# Fitting a nanobody to HicA

A tyrosine on a helix of the bacterial protein HicA stood out at this binding site: all three binding loops (CDRs) of the starting nanobody touched it. Structures and binding effects here were computed rather than measured, so both are predictions.

HicA target: MNSKHRRTLEAIFAKLTSGSLQWSRIEALLIAAGCRVVEGEGSSVTFENGGKRAYFHRPHPGKEALRYRVIAVREFLEQIGVKP

Starting nanobody: EVQLVESGGRLVRTGGSLRLSCAASGLTYDHLVTSWFRQAPGKEREVVADIAWDDGETWHADFVKGRFTISRDNAKNTVYLQMNSLKPEDTAVYYCARGKANAMPEELHWGQGTQVTVSS

Predicted structure:
């Protein structure tokens, strides 16, 4: 993981969930953390790591992740043992 | 046990409006999300909109943006989908589903679905 990935990880775990976090940076972090990406229909995407799975709907390219989606990413990262 | 019951689906004309309801029973918990999905004949199920229990934050798919609005009434444990400017391509069975925002579809609690048909 590089410094960009580490900053993204810290933002995901921040007490005040950022409204400015780009989905593409979250996805890059998940890949860097060892997740496999499985493309679904439309905007659907699944991340897999160690038998754990998380399902999301991508926003438009370049759009920020919604706050509850960031919280859901945090919960998945905790499940796969990834923390700041 | 969580139970979800959709209602309000019917036949409407192109350009018409319709409101769907999803009445839920069961316990609520943090980070709960209620979603509307739809499935047209021969197509994969696709997410239409969702709403977070915690703060009421909403998301709408681009193909319905400006036309559909998800809302909630937490006191009644009910979620709504207001559908305006309906088009024939909106014809589908509409399902509500509830669970964590990162849950796989098979991990969600699903309702039975309600049919929406939009005529030319």

Numbering runs sequentially along each chain, without an antibody scheme; the tyrosine is HicA's Tyr68. Each step mutated the baseline, the best nanobody so far.

## 1. K100R

With K100R, predicted affinity climbed. In CDR3, Lys100 had only grazed HicA's Glu75, whereas arginine formed a salt bridge with it, probably helped by its longer reach. This variant became the baseline.

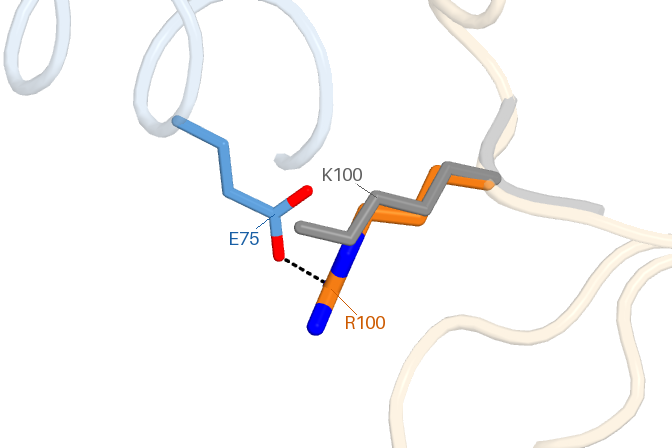
K100R beside HicA's Glu75, with the old side chain gray, the new one orange and the target blue. Dashes in these pictures mark polar contacts in a single prediction; the text goes by what most predictions agree on, which may be fewer bonds.

## 2. W59N, A103M, M104Y

The W59N, A103M, M104Y variant's predicted affinity sank far below the baseline's. The binder's Trp59 had rested against HicA's His57, Leu66 and Arg69, and Met104 against its Thr46, Arg53 and Tyr55, which Ala103 skimmed. Lost packing or crowding could have been responsible, but no reliable complex emerged to show which.

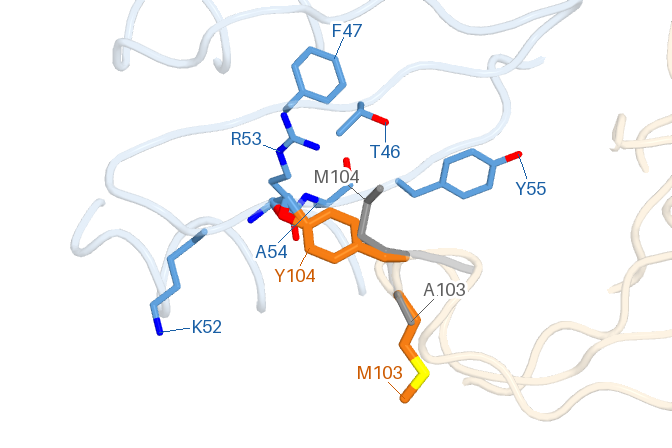
M104Y and A103M near HicA's Thr46, Arg53 and Tyr55.

## 3. H31N, R100H

Once H31N and R100H were introduced, the modelled interaction weakened sharply. Both original residues had engaged HicA's Glu75, His31 of CDR1 by a hydrogen bond and Arg100 by its salt bridge. The variant's placement was uncertain, so its contacts could not explain the loss.

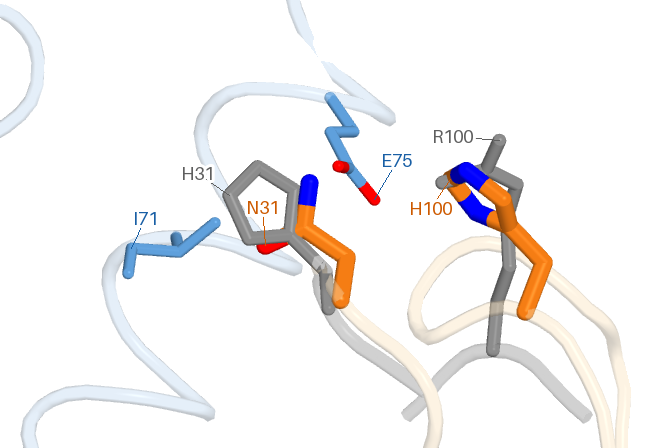
H31N and R100H overlaid on the earlier pose, with HicA's Ile71 and Glu75.

## 4. E57H, R100E, P105S

After E57H, R100E and P105S, the binder was predicted to hold HicA far more loosely. Glu57 of CDR2 had hydrogen-bonded to the target backbone at Arg67 and Tyr68, and Pro105 had lain against HicA's Tyr55. Glu100 may also have repelled HicA's Glu75, though there was no dependable pose to check.

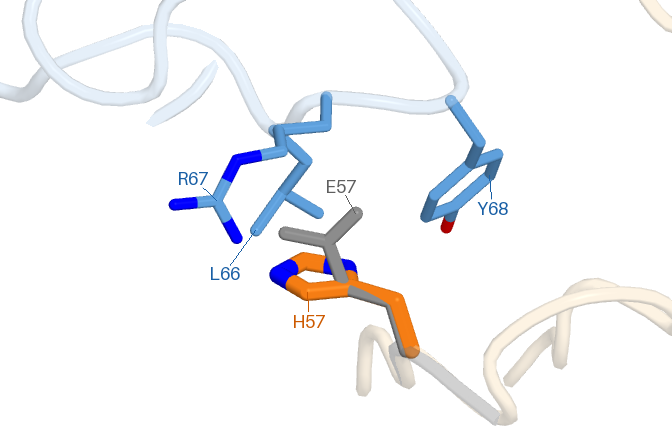
E57H overlaid on the earlier pose, with HicA's Leu66, Arg67 and Tyr68.

## 5. A52Y, A101K, A103L

A52Y, A101K and A103L amounted to a large predicted setback. The binder's Ala52 and Ala101 had sat against HicA's Tyr68. Alanine lets a loop approach closely, so larger side chains plausibly did not fit; the binding mode was left unresolved.

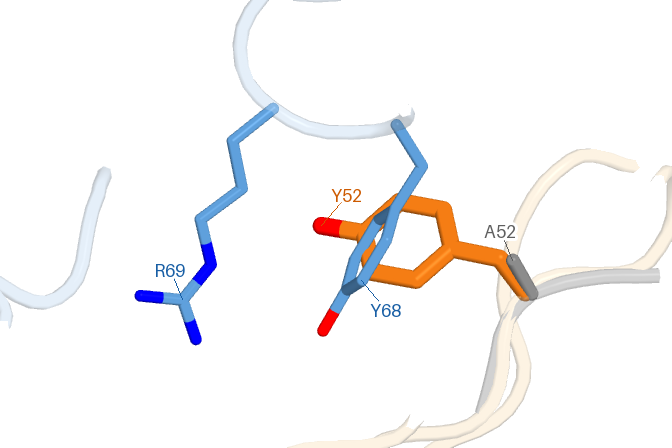
A52Y overlaid on the earlier pose, with HicA's Tyr68 and Arg69.

## 6. V33L, N102Q

With V33L and N102Q, computed affinity fell steeply. The binder's Val33 had touched HicA's Tyr68. Its Asn102 had paired backbone to backbone with target Tyr55, nestled against Phe56 and Ala72, and hydrogen-bonded to Ala72's backbone. Each mutation added just one carbon, yet no convincing complex formed, suggesting a tight fit at one or both positions.

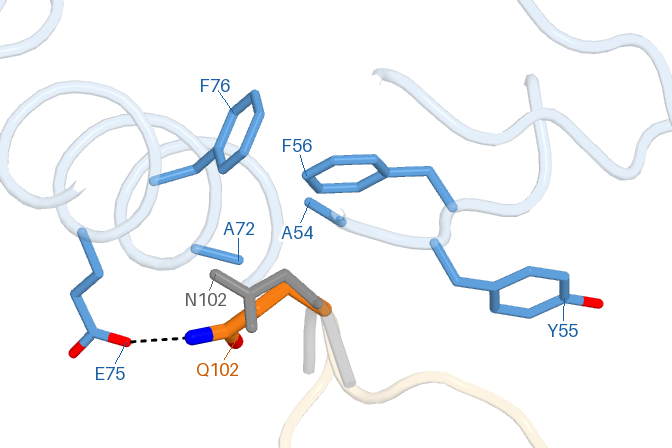
N102Q among HicA's Tyr55, Phe56 and Ala72.

## 7. A52I, R100Y, A103N

The A52I, R100Y, A103N variant's expected affinity dropped far below the baseline's. Branched isoleucine may have crowded HicA's Tyr68, and tyrosine lacked the charge for a salt bridge to its Glu75. Without a trustworthy pose, these remained inferences.

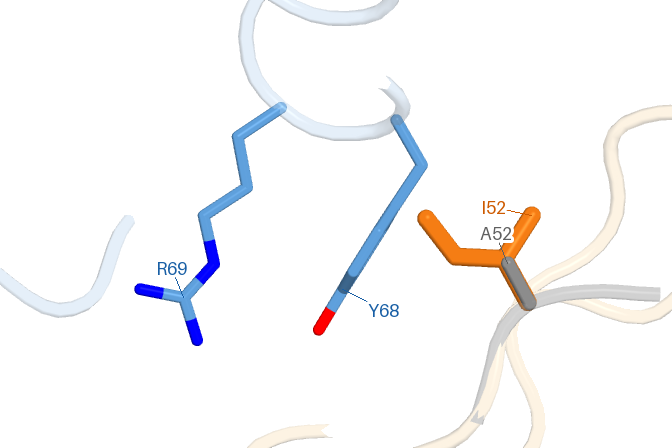
A52I overlaid on the earlier pose, with HicA's Tyr68 and Arg69.

## 8. E57L, N102V, P105V

Once E57L, N102V and P105V were introduced, the predicted interaction weakened greatly, with no clear docking arrangement. Leucine and valine side chains cannot hydrogen-bond, so the binder presumably lost the links from Glu57 and Asn102 to the backbone of HicA's helix.

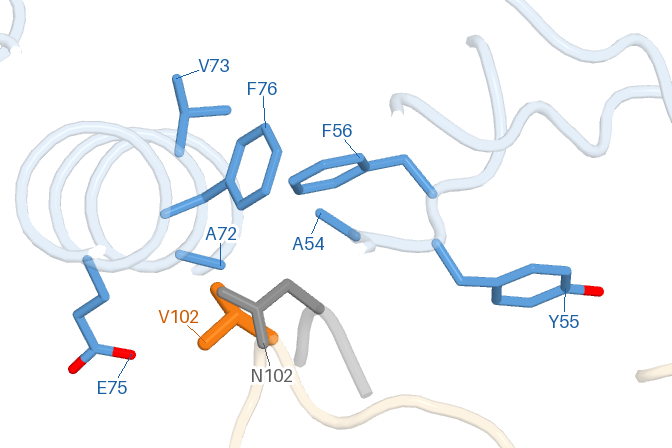
N102V overlaid on the earlier pose, with HicA's Tyr55, Phe56 and Ala72.

## 9. P105W

After P105W alone, the modelled grip on HicA was far looser. Compact Pro105 had lain against the target's Tyr55, while the tryptophan variant could not be placed reliably. Its bulk, or the loss of proline's rigidity, may have disturbed CDR3. The baseline still carried only K100R.

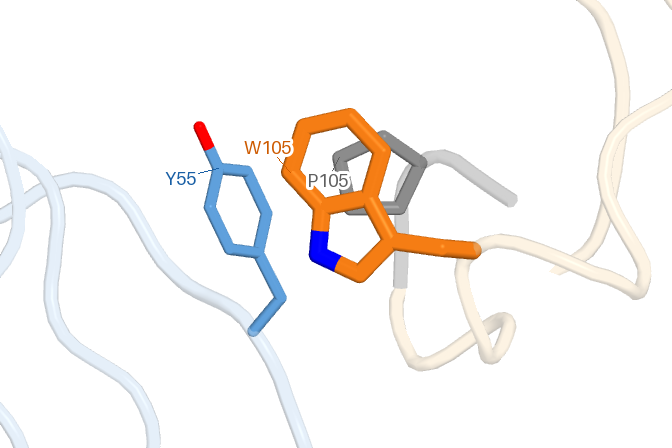
P105W overlaid on the earlier pose, with HicA's Tyr55.

## 10. Y29G, R100H, L108R

Y29G, R100H and L108R brought a predicted improvement. His100 traded the salt bridge for a hydrogen bond to HicA's Glu75 and packing against its Ala72 and Glu75. Arg108 newly brushed target Tyr55, and binder position 29 made no lasting contact before or after. The binder's Val33 and Asp50 stopped packing against HicA's Tyr68. No single mutation could be credited, and all three entered the baseline.

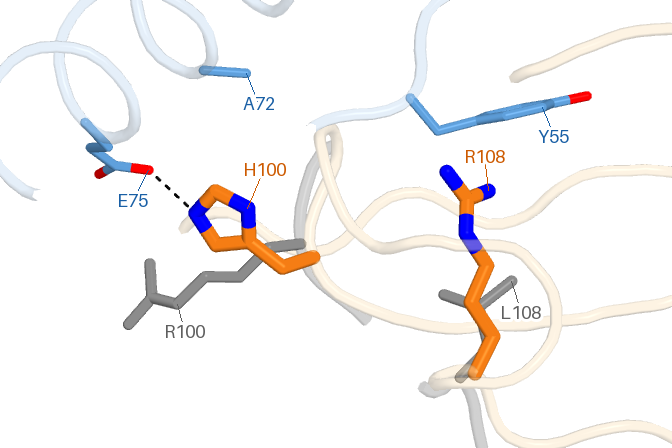
R100H and L108R with HicA's Tyr55, Ala72 and Glu75.

## 11. H31N, W53D, D54S

With H31N, W53D and D54S, predicted affinity rose, and all three were kept. Asn31 preserved the contact with HicA's Ile71 and the hydrogen bond to its Glu75, adding another to its Tyr68 backbone. In CDR2, position 53 stayed out of steady contact and Ser54 merely grazed that tyrosine.

The baseline now contained Asn31 and His100, the pair that had fared badly in step 3. Their effect apparently depended on the surrounding sequence.

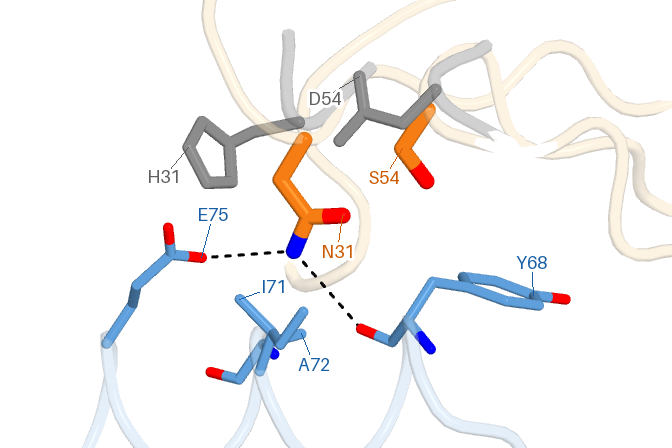
H31N and D54S with HicA's Tyr68, Ile71 and Glu75.

## 12. H100R

The H100R variant's predicted affinity stayed about level with the baseline's. Arginine made no stable contact this time, and the binder's Asn31 lost its hydrogen bond to HicA's Glu75. The contacts did not explain why this cost so little. His100 was retained.

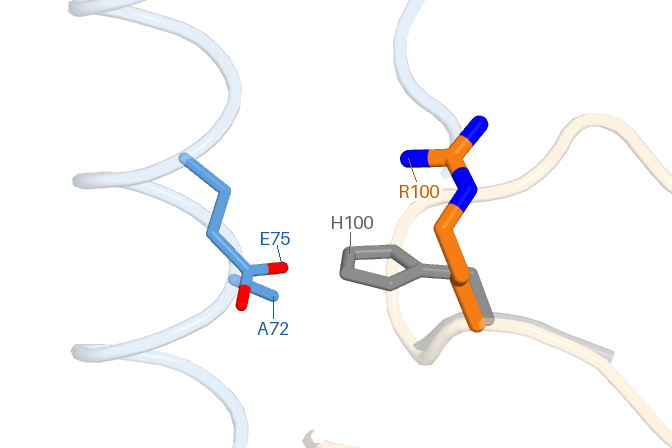
H100R beside HicA's Ala72 and Glu75.

## 13. A103T

Once A103T was introduced, the computed interaction weakened. Alanine and threonine both only skimmed HicA's Tyr55, so contacts offered no explanation. Branched threonine may have suited the shape of CDR3 less well.

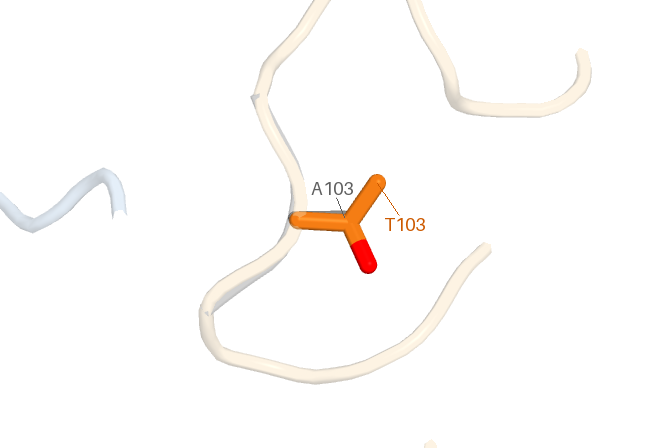
A103T, with no HicA residue close enough to draw.

## 14. N31E, N102T, M104Q

After N31E, N102T and M104Q, the binder was expected to hold on much more loosely. Glu31 gave up hydrogen bonds and put a negative charge near HicA's Glu75. Thr102 kept the backbone pairing with target Tyr55 but lost the bond to Ala72. Gln104 hydrogen-bonded to HicA's Thr46 but left its Tyr55, and the binder's His100 lost its packing too. Any of these could have contributed.

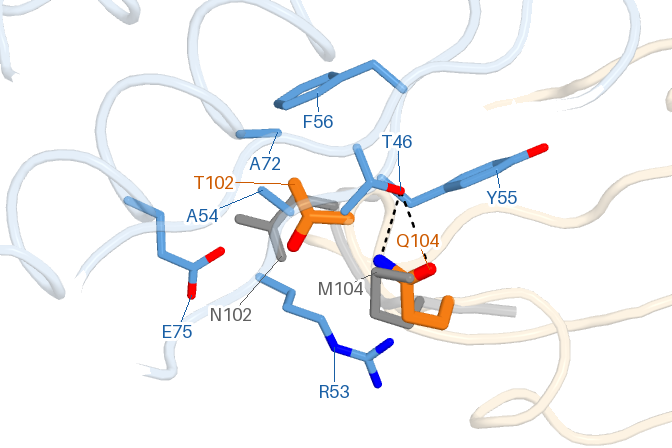
N102T and M104Q with HicA's Thr46, Arg53, Tyr55 and Ala72.

## 15. G29S, H100R, R108L

G29S, H100R and R108L were a predicted setback. Arg100 bridged to HicA's Glu75 and Val33 regained its contact with target Tyr68, but Asn31 lost its bond to that tyrosine's backbone. Since H100R alone had been neutral, the binder's Ser29 or Leu108 probably contributed, although neither steadily touched HicA.

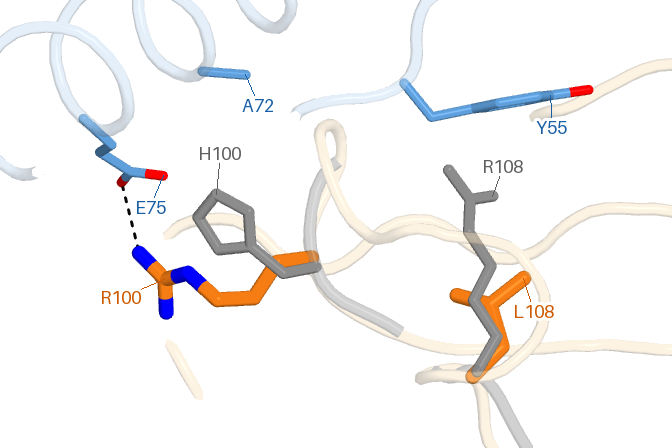
H100R and R108L with HicA's Tyr55, Ala72 and Glu75.

## 16. N31R, S54T, E57D

With N31R, S54T and E57D, modelled affinity declined. Arg31 gained a salt bridge to HicA's Glu75 but approached its positive Arg74, and Thr54 made no steady contact. Asp57, a carbon shorter than glutamate, lost the hydrogen bonds to the target backbone at Arg67 and Tyr68, suggesting that reach mattered. The step 11 design remained the baseline.

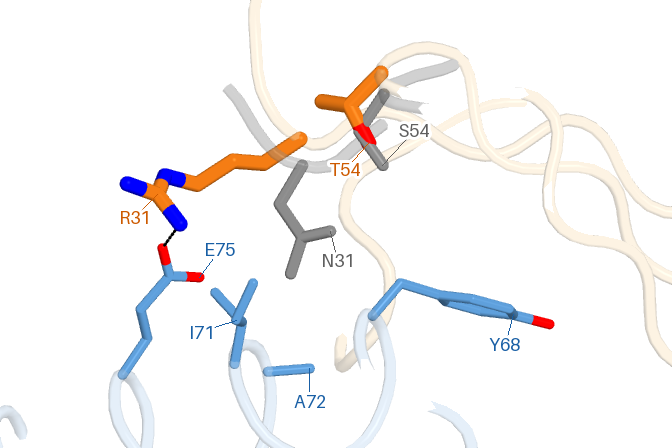
N31R and S54T with HicA's Tyr68, Ile71 and Glu75.

## 17. T58Y, W59Q

The T58Y, W59Q variant's predicted affinity rose above the baseline's, and both mutations were kept. Trp59 had leaned on HicA's His57 and Leu66. Gln59 instead hydrogen-bonded to the target's His57, Arg69 and Arg58 backbone while packing against its His57 and Pro59, and the binder's Val33 again met HicA's Tyr68. Position 58 only brushed target Leu66 either way, so glutamine's polar network seemed the likelier cause, though it was never tested alone.

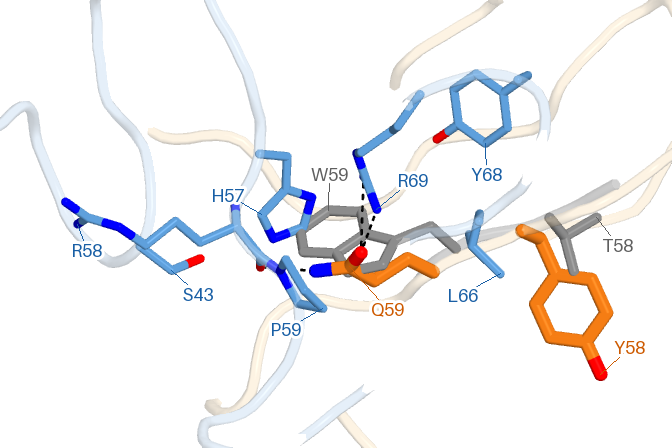
W59Q and T58Y with HicA's His57, Arg58, Pro59, Leu66 and Arg69.

## What the predictions favored

The step 17 design was best overall, with far stronger predicted binding than the start. It carried Y29G, H31N, W53D, D54S, T58Y, W59Q, K100H and L108R.

Final nanobody: EVQLVESGGRLVRTGGSLRLSCAASGLTGDNLVTSWFRQAPGKEREVVADIADSDGEYQHADFVKGRFTISRDNAKNTVYLQMNSLKPEDTAVYYCARGHANAMPEERHWGQGTQVTVSS

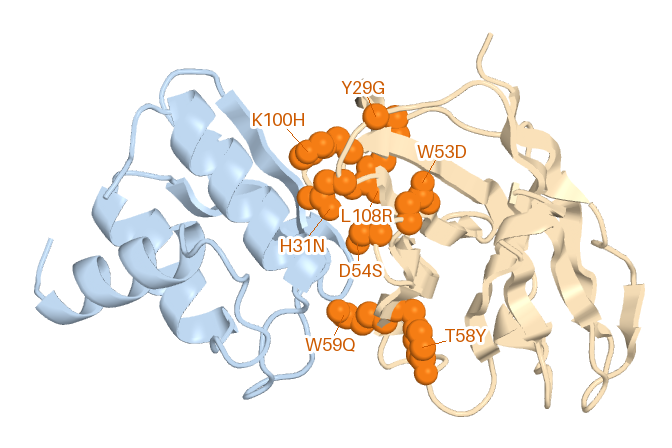
The final complex, with HicA pale blue, the nanobody pale orange and side chains that differ from the start as orange spheres.

Along HicA's helix, the predictions favored small binder residues (Val33, Ala52, Ala101) around target Tyr68, with the binder's Glu57 long enough to reach the helix backbone. HicA's Glu75 suited hydrogen-bonding or positive partners: asparagine at binder position 31, and histidine or arginine at 100.

Toward the strands, they favored the binder's polar Asp50 and Gln59 beside HicA's His57 and Arg69, and its Asn102 linking strand to helix. The binder's nonpolar Met104 and Pro105 covered target Tyr55, while its Glu106 paired with target Arg53.

The predictions disfavored threonine at binder position 103 and tryptophan at 105, each tested alone. Combined mutations suggested, less certainly, avoiding bulk at 52 and 101, negative charge facing HicA's Glu75, and replacement of the binder's Glu57, Asn102 or Met104.